The target is a VOC family protein from Flavobacteriia.

Target sequence: MAHLPAWIEIPVTDLDRAENFYSSIMGIEFRRINLGNGLILSLFPTKPNEVGGALACLPSHYHPGETGPLVYLNTESVEACINLVEDAGGVVIVPLTQISEERGYMAVFRDSEGNRVGIMGSM

Starting nanobody, numbered sequentially along the chain: QVQLVESGGGLVQPGGSLRLSCAASGFTVSSYNVGWFRQDPGKEREFVAALFTRYNAAAYADSVKGRFTISRDNAKNTLYLQMNNPKPEDTAVYYCARQKGFNPETEPEYYDYWGQGTQVTVSS

Structure prediction before any mutation:
Amino acid sequence: MAHLPAWIEIPVTDLDRAENFYSSIMGIEFRRINLGNGLILSLFPTKPNEVGGALACLPSHYHPGETGPLVYLNTESVEACINLVEDAGGVVIVPLTQISEERGYMAVFRDSEGNRVGIMGSM
Amino acid sequence: QVQLVESGGGLVQPGGSLRLSCAASGFTVSSYNVGWFRQDPGKEREFVAALFTRYNAAAYADSVKGRFTISRDNAKNTLYLQMNNPKPEDTAVYYCARQKGFNPETEPEYYDYWGQGTQVTVSS
């Protein structure tokens, strides 16, 4: 069975700032797609069999904020990622926390745009 | 059963225009993300343009933006690429393709059906 989430969009107001934030804490690079309706997407690097997502910039439709769904992004090391958040311009909300031996670790931060975002991984 | 057949390639002069067609069978063009790619010999296929159904919008590679237009005719189940003001660097084999999924992906690995290609040559 496929994953229940099919696609994830994280609203941003400054795409350069948001890309820099996520690149700094997760070591990823984005590809941008500029759509004809003014929406600009910065795609997270994912494989075809993974749930994909994007940073989405269109001020009339995408509004960063701390309320609403909480998305957890996968990362190889939650500890490495969360330790970089404040230097990158975010705020740690829930520090490194072990879920269980089998499921690994989680943390929650506020990103450069003001969204509440989680991370999860084996370390 | 799923089939894509390109046509309309040929020789065009810089500053002219050319329209490529892609006749689809075995699926409805309006129900899938569809696009155009191009390839130089010995290189990987390069994204040119796509229509993304989730957003009801087109995306273009920077190198063709403002010059090329992707469109479709649902009654004919056909995808088009209008190539205005082509340049010598636009010379390539052009392919139409259908995406596996519905995410706004521009890499060839996300596309599961491809046409045979049509050659476009822009004289210098």

All structures and outcomes here come from computational prediction, not from measurement.

The first trial put leucine in place of Arg54 in the nanobody's CDR2 and arginine in place of Asn103 in CDR3. Both original residues lay against the target's Trp7. The design ranked higher and became the parent. Leu54 only grazed Trp7, while Arg103 kept that contact and added hydrogen bonds to the target's Thr46 and the backbone of Lys47 and Glu50. Arginine's reach toward these loop residues plausibly helped, though neither mutation was tested alone.

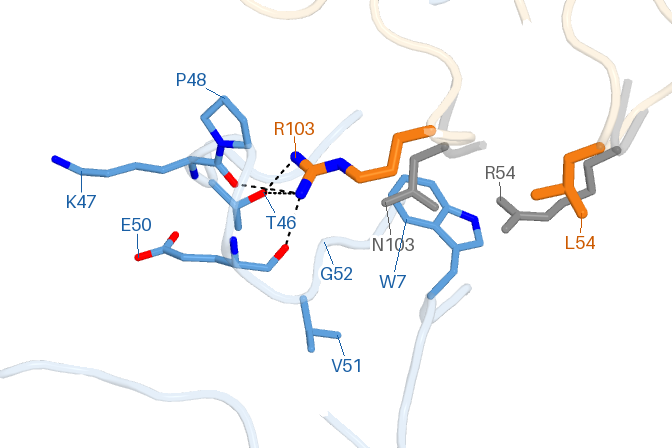
Leucine at 54 and arginine at 103 near target Trp7, Thr46, Lys47 and Glu50, with old side chains gray, new ones orange and target residues blue. Here and below, any dashes link polar atoms that lie close in one sampled model; the text goes by what most predictions agree on, which may be fewer bonds.

Next came leucine in place of Phe52 and tyrosine in place of Ala57, two CDR2 residues that touched the target's Leu35. This pair ranked far below the parent, and no reliable complex emerged. Shrinking one side chain and enlarging the other may have spoiled the fit around Leu35.

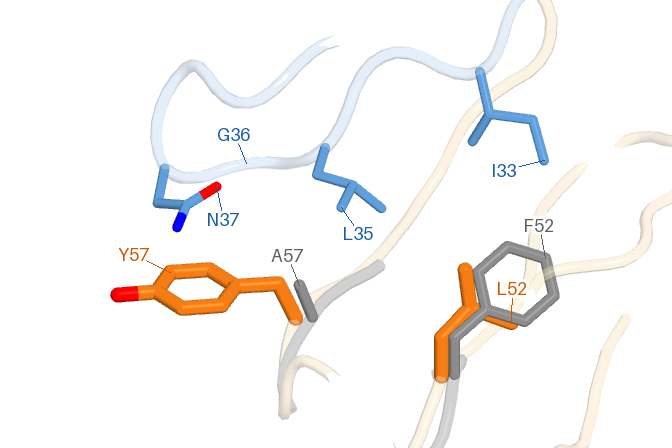
Leucine at 52 and tyrosine at 57 near target Ile33, Leu35 and Gly36.

The third trial used tryptophan in place of Phe102, which rested on the target's Ala6 and Trp7, and lysine in place of the loop-bonding Arg103. It ranked worse. Trp102 kept the same partners, but Lys103 bonded only to the backbone of the target's Pro48 and Glu50. Binder Glu107 also lost a salt bridge to target Arg31, and binder Tyr110 its bond to Thr46, suggesting a wider disturbance of CDR3.

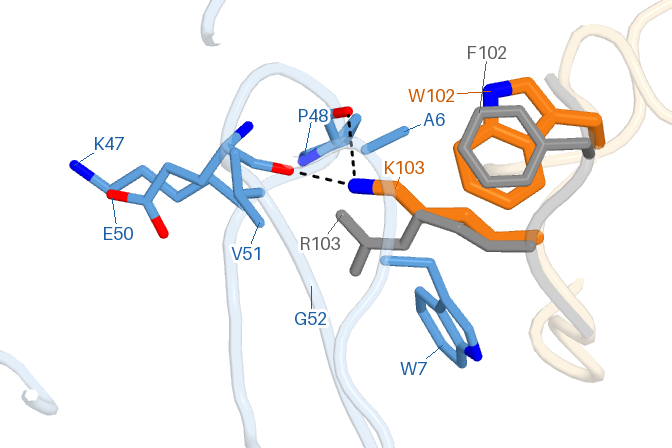
Tryptophan at 102 and lysine at 103 near target Ala6, Trp7, Pro48 and Glu50.

Glycine in place of Leu54, which skimmed Trp7, was paired with histidine in place of Tyr110, which touched the target's Pro48 and bonded to the Thr46 backbone. The ranking was essentially unchanged, and the parent stayed. Gly54 made no lasting contact, while His110 kept tyrosine's contacts and added Lys47. Elsewhere, binder Phe52 gained target Ile33 and some polar links disappeared, so gains and losses may have balanced.

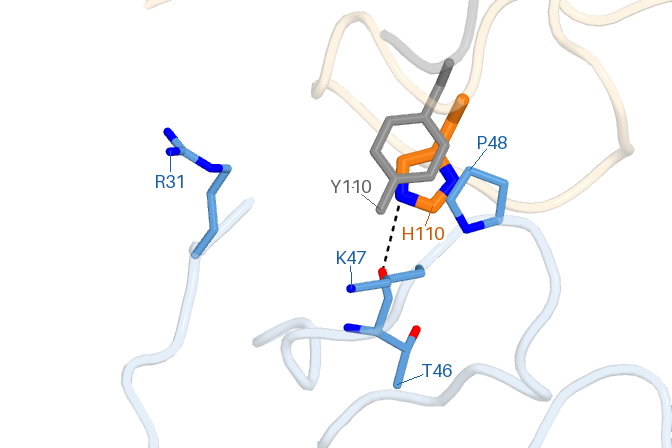
Histidine at 110 beside target Thr46, Lys47 and Pro48.

The fifth trial placed tyrosine in place of Arg103, the link to the Thr46 loop, and isoleucine in place of Pro104, which sat against the target's Trp7 and Leu41. The result ranked much lower, with no dependable binding arrangement. Losing arginine's hydrogen bonds or proline's backbone constraint could each have been responsible.

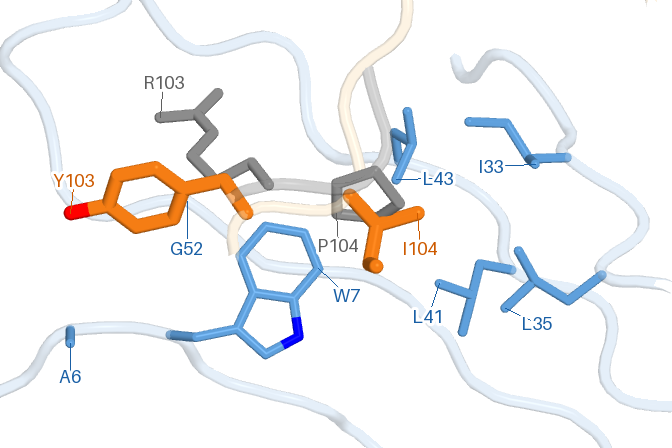
Tyrosine at 103 and isoleucine at 104 near target Trp7, Leu41 and Leu43.

Phenylalanine in place of Pro104, at the same nonpolar patch, came with methionine in place of Glu105, a salt-bridge partner of the target's Arg31. The design ranked far worse and could not be placed on the target with confidence. Methionine cannot pair with a charge, and phenylalanine may have been too bulky for proline's space.

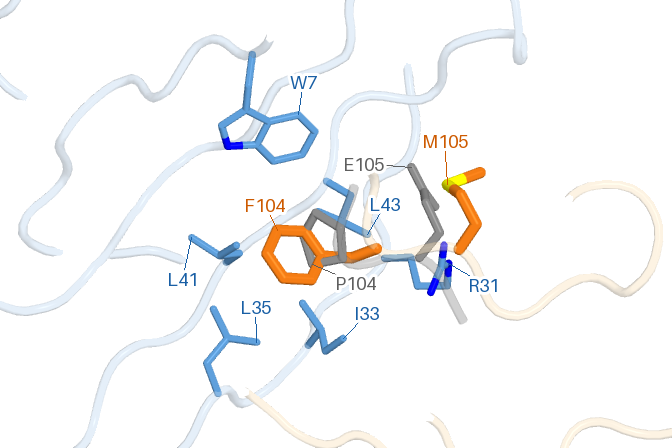
Phenylalanine at 104 and methionine at 105 near target Trp7, Arg31 and Leu41.

The seventh trial combined proline in place of Arg103 with arginine in place of Tyr110, altering two residues that bonded to the target's Thr46. It ranked lower. Arg110 preserved tyrosine's contacts, but Pro103 retained only Trp7. Proline has no hydrogen-bond donor, which makes the missing loop bonds the likelier cause.

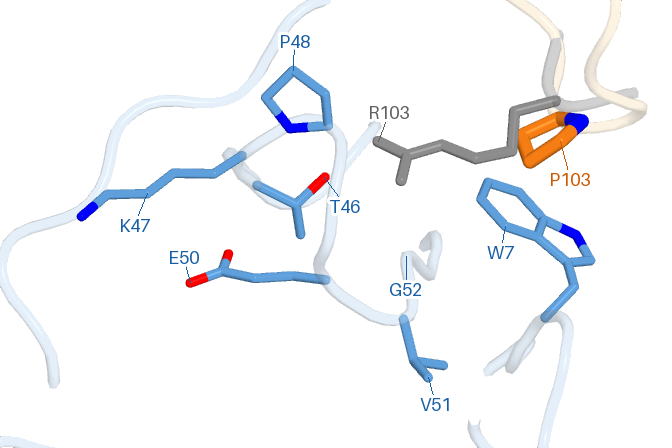
Proline at 103 near target Trp7, Thr46, Lys47 and Glu50.

Asparagine in place of Arg103 then restored the starting residue at that loop contact, alongside tyrosine in place of Glu107, which formed a salt bridge with the target's Arg31. This variant ranked worse than the parent. Tyr107 still touched Arg31 and hydrogen-bonded to it, but Asn103 met only Trp7, and binder Phe102 left Ala6 and Trp7. Asparagine was probably too short to reach the loop.

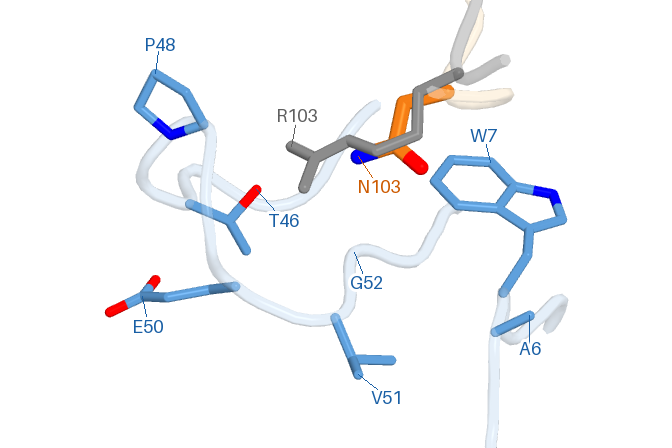
Asparagine at 103 near target Trp7, Thr46 and Glu50.

The ninth trial introduced asparagine in place of Ala58, whose backbone bonded to that of the target's Gly36, and valine in place of Arg103, with its bonds to the Thr46 loop. The ranking fell steeply, and the complex was left uncertain. Valine's side chain cannot form such bonds, though a contribution from Asn58 could not be excluded.

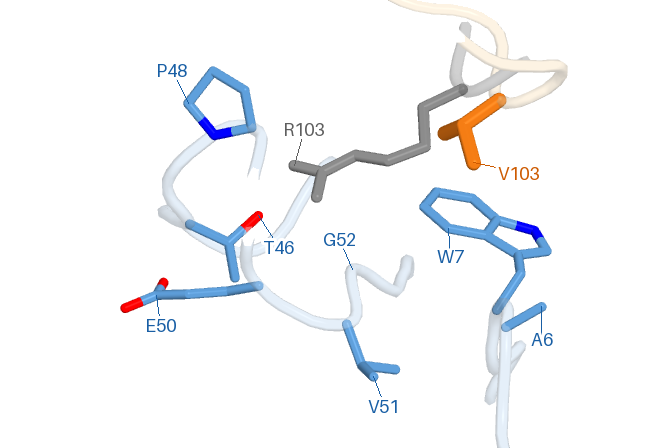
Valine at 103 near target Trp7, Thr46 and Glu50.

Histidine in place of Tyr55 was tried with lysine in place of the loop-bonding Arg103. Tyr55 had hydrogen-bonded to the target's Trp7 and Glu9 and nestled against Leu35, Leu39 and Leu41. The pair ranked lower. Lys103 reproduced arginine's contacts this time, whereas His55 lost Trp7 and Leu41. The smaller ring seemingly filled the site less well, although lysine may have shared the blame.

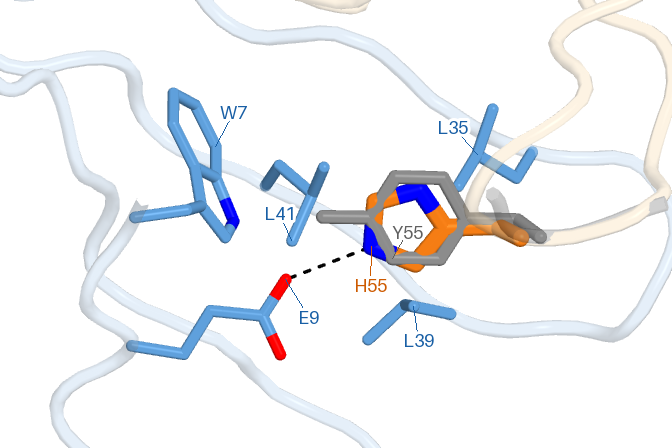
Histidine at 55 among target Trp7, Glu9, Leu35, Leu39 and Leu41.

In the eleventh trial, glycine in place of Pro104 altered the contact with the target's Trp7 and Leu41, and aspartate in place of Tyr110 altered the one with Thr46 and Pro48. The design ranked much worse and yielded no trustworthy pose. Both mutations removed nonpolar surface, and glycine may also have loosened CDR3.

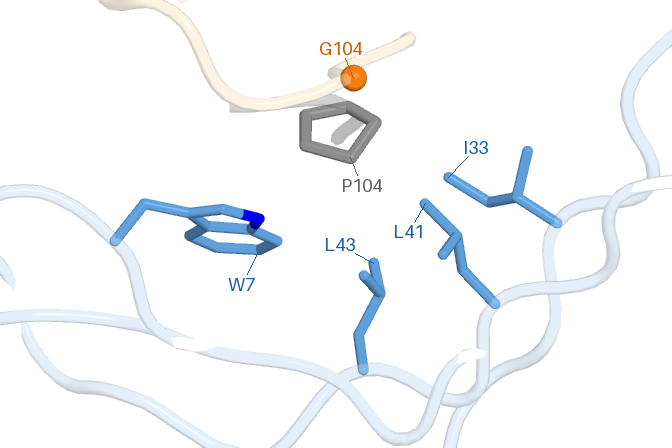
Glycine at 104 near target Trp7, Leu41 and Leu43.

Isoleucine in place of Glu107, the salt-bridging neighbor of target Arg31, was combined with phenylalanine in place of Tyr110, which met Thr46 and Pro48. This design ranked higher, and both mutations were carried into the new parent. Ile107 lay against Arg31, and Phe110 against Lys47 and Pro48. The salt bridge and the Thr46 bond were gone, as was binder Ala58's bond to Gly36. Nonpolar contact, perhaps with the hydrocarbon stems of arginine and lysine, may have outweighed those losses.

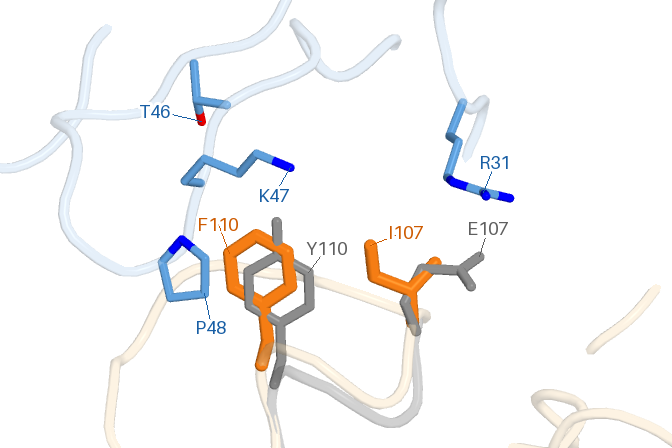
Isoleucine at 107 and phenylalanine at 110 near target Arg31, Lys47 and Pro48.

The thirteenth trial tested proline in place of Phe102, which touched the target's Ala6 and Trp7, with tyrosine in place of Phe110, which touched Lys47 and Pro48. It ranked below the parent. Tyr110 regained the Thr46 backbone bond, while Pro102 had no persistent partner. Either the lost aromatic contact or the restored hydroxyl could have been costly.

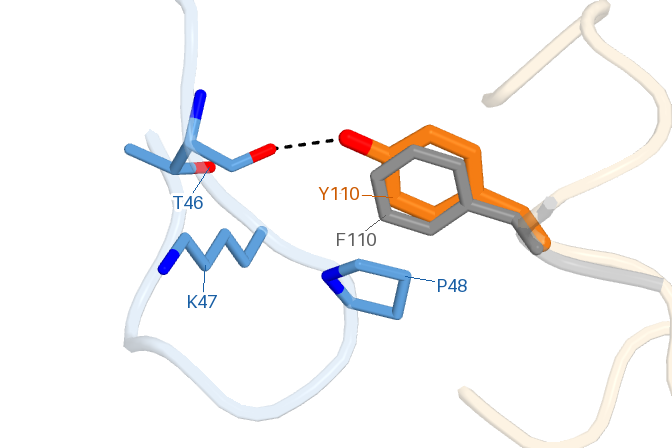
Tyrosine at 110 beside target Thr46, Lys47 and Pro48.

Lysine in place of Ala59, a CDR2 residue that brushed the target's Ile33, Asn34 and Leu35, also came with tyrosine in place of Phe110 at Lys47 and Pro48. Again the design ranked lower. Lys59 made only faint contact, and Tyr110 bonded to Thr46 but lost Lys47. Binder Arg103 shifted from Lys47 and Glu50 toward Leu43 and Phe44. As the mutation shared with the preceding trial, Tyr110 was the more likely liability.

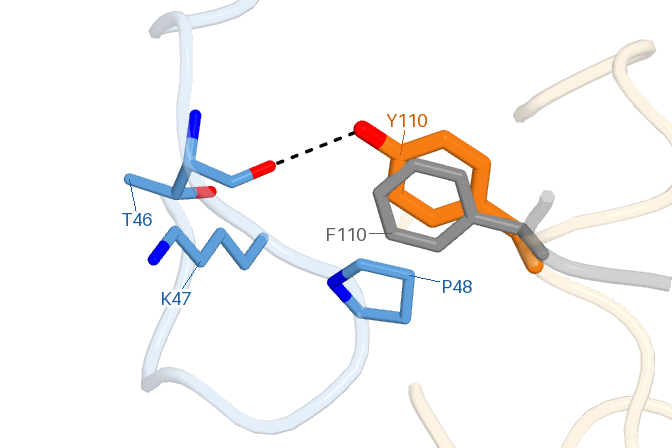
Tyrosine at 110 with target Thr46, Lys47 and Pro48.

The fifteenth trial paired methionine in place of Arg103, the hydrogen-bond donor to the Thr46 loop, with histidine in place of Glu109, which rested on the target's Pro48. A far lower ranking followed. His109 still met Pro48, but Met103 held only Trp7. A long side chain without polar donors was apparently insufficient at 103.

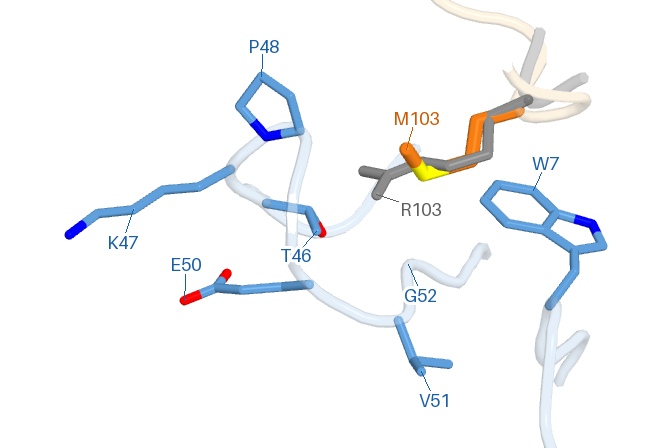
Methionine at 103 near target Trp7, Thr46, Lys47 and Glu50.

Lysine in place of Ala59, lightly touching the target's Ile33 to Leu35, was then joined with proline in place of Phe102, at Ala6 and Trp7. The combination ranked better and became the parent. Lys59 lay along Ile33 and bonded to the Asn34 backbone, and Pro102 touched Trp7. Binder Arg103 exchanged its Lys47 and Glu50 bonds for contact with Leu43 and a bond to the Phe44 backbone. Lysine's reach and proline's rigidity may both have helped. Each had ranked lower when paired with Tyr110, further suggesting that phenylalanine suited position 110 better.

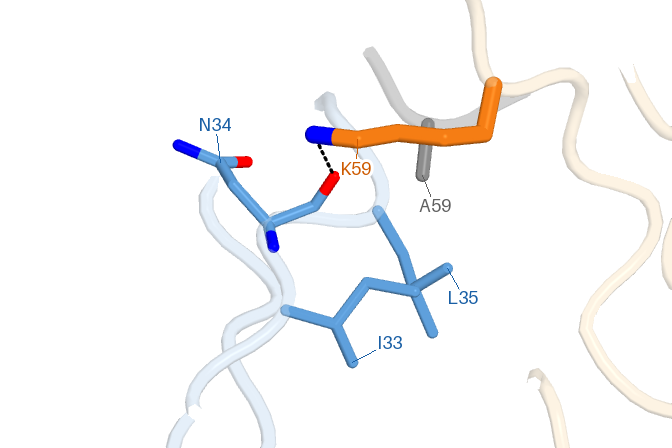
Lysine at 59 beside target Ile33, Asn34 and Leu35.

The seventeenth trial put aspartate in place of Lys100, a CDR3 residue with no consistent target contact, and tyrosine in place of Phe110, which lay on the target's Lys47 and Pro48. It ranked far worse, giving no credible complex. The contacts did not explain so large a fall, though reversing the charge at 100 might have unsettled CDR3.

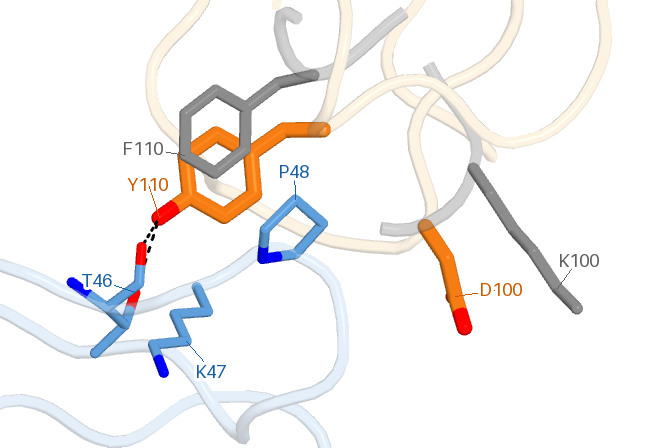
Aspartate at 100 and tyrosine at 110, with target Thr46, Lys47 and Pro48.

Isoleucine in place of Pro102, which touched the target's Trp7, accompanied valine in place of Ile107, which touched Arg31. The design ranked much lower than the parent. Ile102 kept Trp7, but the shorter Val107 scarcely reached Arg31. Binder Arg103 also sat near Arg31, so charge repulsion may have compounded the poorer packing.

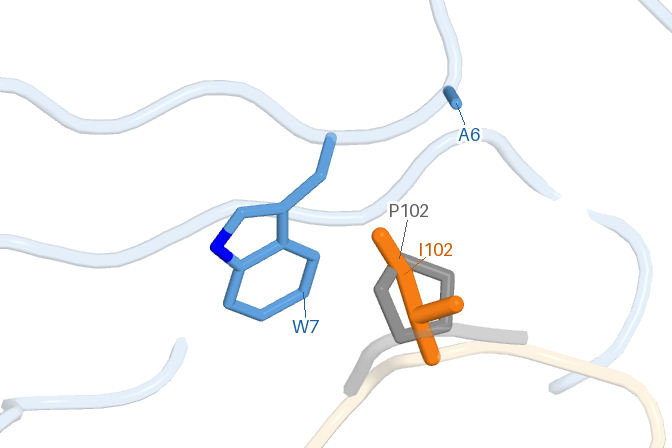
Isoleucine at 102 beside target Ala6 and Trp7.

The best design overall came from the sixteenth trial and carried Leu54, Lys59, Pro102, Arg103, Ile107 and Phe110. It ranked far above the starting nanobody, and its predicted interface was moderately confident.

Final sequence: QVQLVESGGGLVQPGGSLRLSCAASGFTVSSYNVGWFRQDPGKEREFVAALFTLYNAAKYADSVKGRFTISRDNAKNTLYLQMNNPKPEDTAVYYCARQKGPRPETIPEFYDYWGQGTQVTVSS

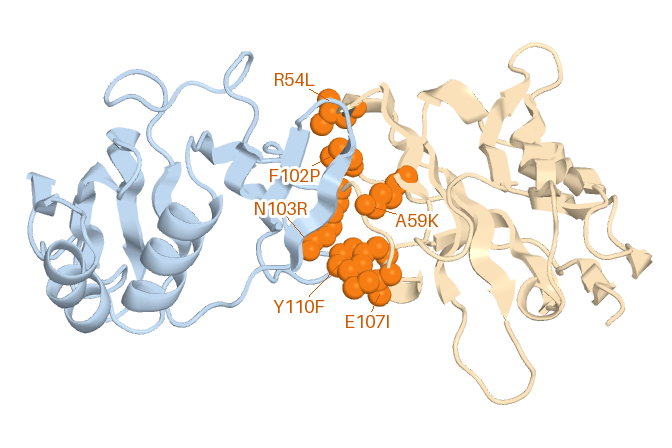
The final complex, with the target pale blue, the binder pale orange and side chains that differ from the start as orange spheres.

The predictions favor a binder that covers the target's Trp7 and neighboring nonpolar strand residues while making polar contacts around them. In CDR2, that means Phe52 against Ile33 and Leu35, Tyr55 among the leucines and bonded to Trp7 and Glu9, and Lys59 reaching the Asn34 backbone. Position 54 appears less demanding. In CDR3, they favor compact prolines at 102 and 104 against Trp7, and the long, hydrogen-bonding arginine at 103 reaching Phe44 and Thr46. The target's Arg31 is best met by acidic Glu105 and nonpolar Ile107, and its Lys47 and Pro48 by the plain aromatic ring of Phe110.

The predictions argue against short or nonpolar residues at 103, any of the tested replacements for Pro104, a smaller ring at 55 and a return to tyrosine at 110, even though its hydroxyl can add a hydrogen bond. Because every trial changed two residues, these preferences remain inferences from paired mutations.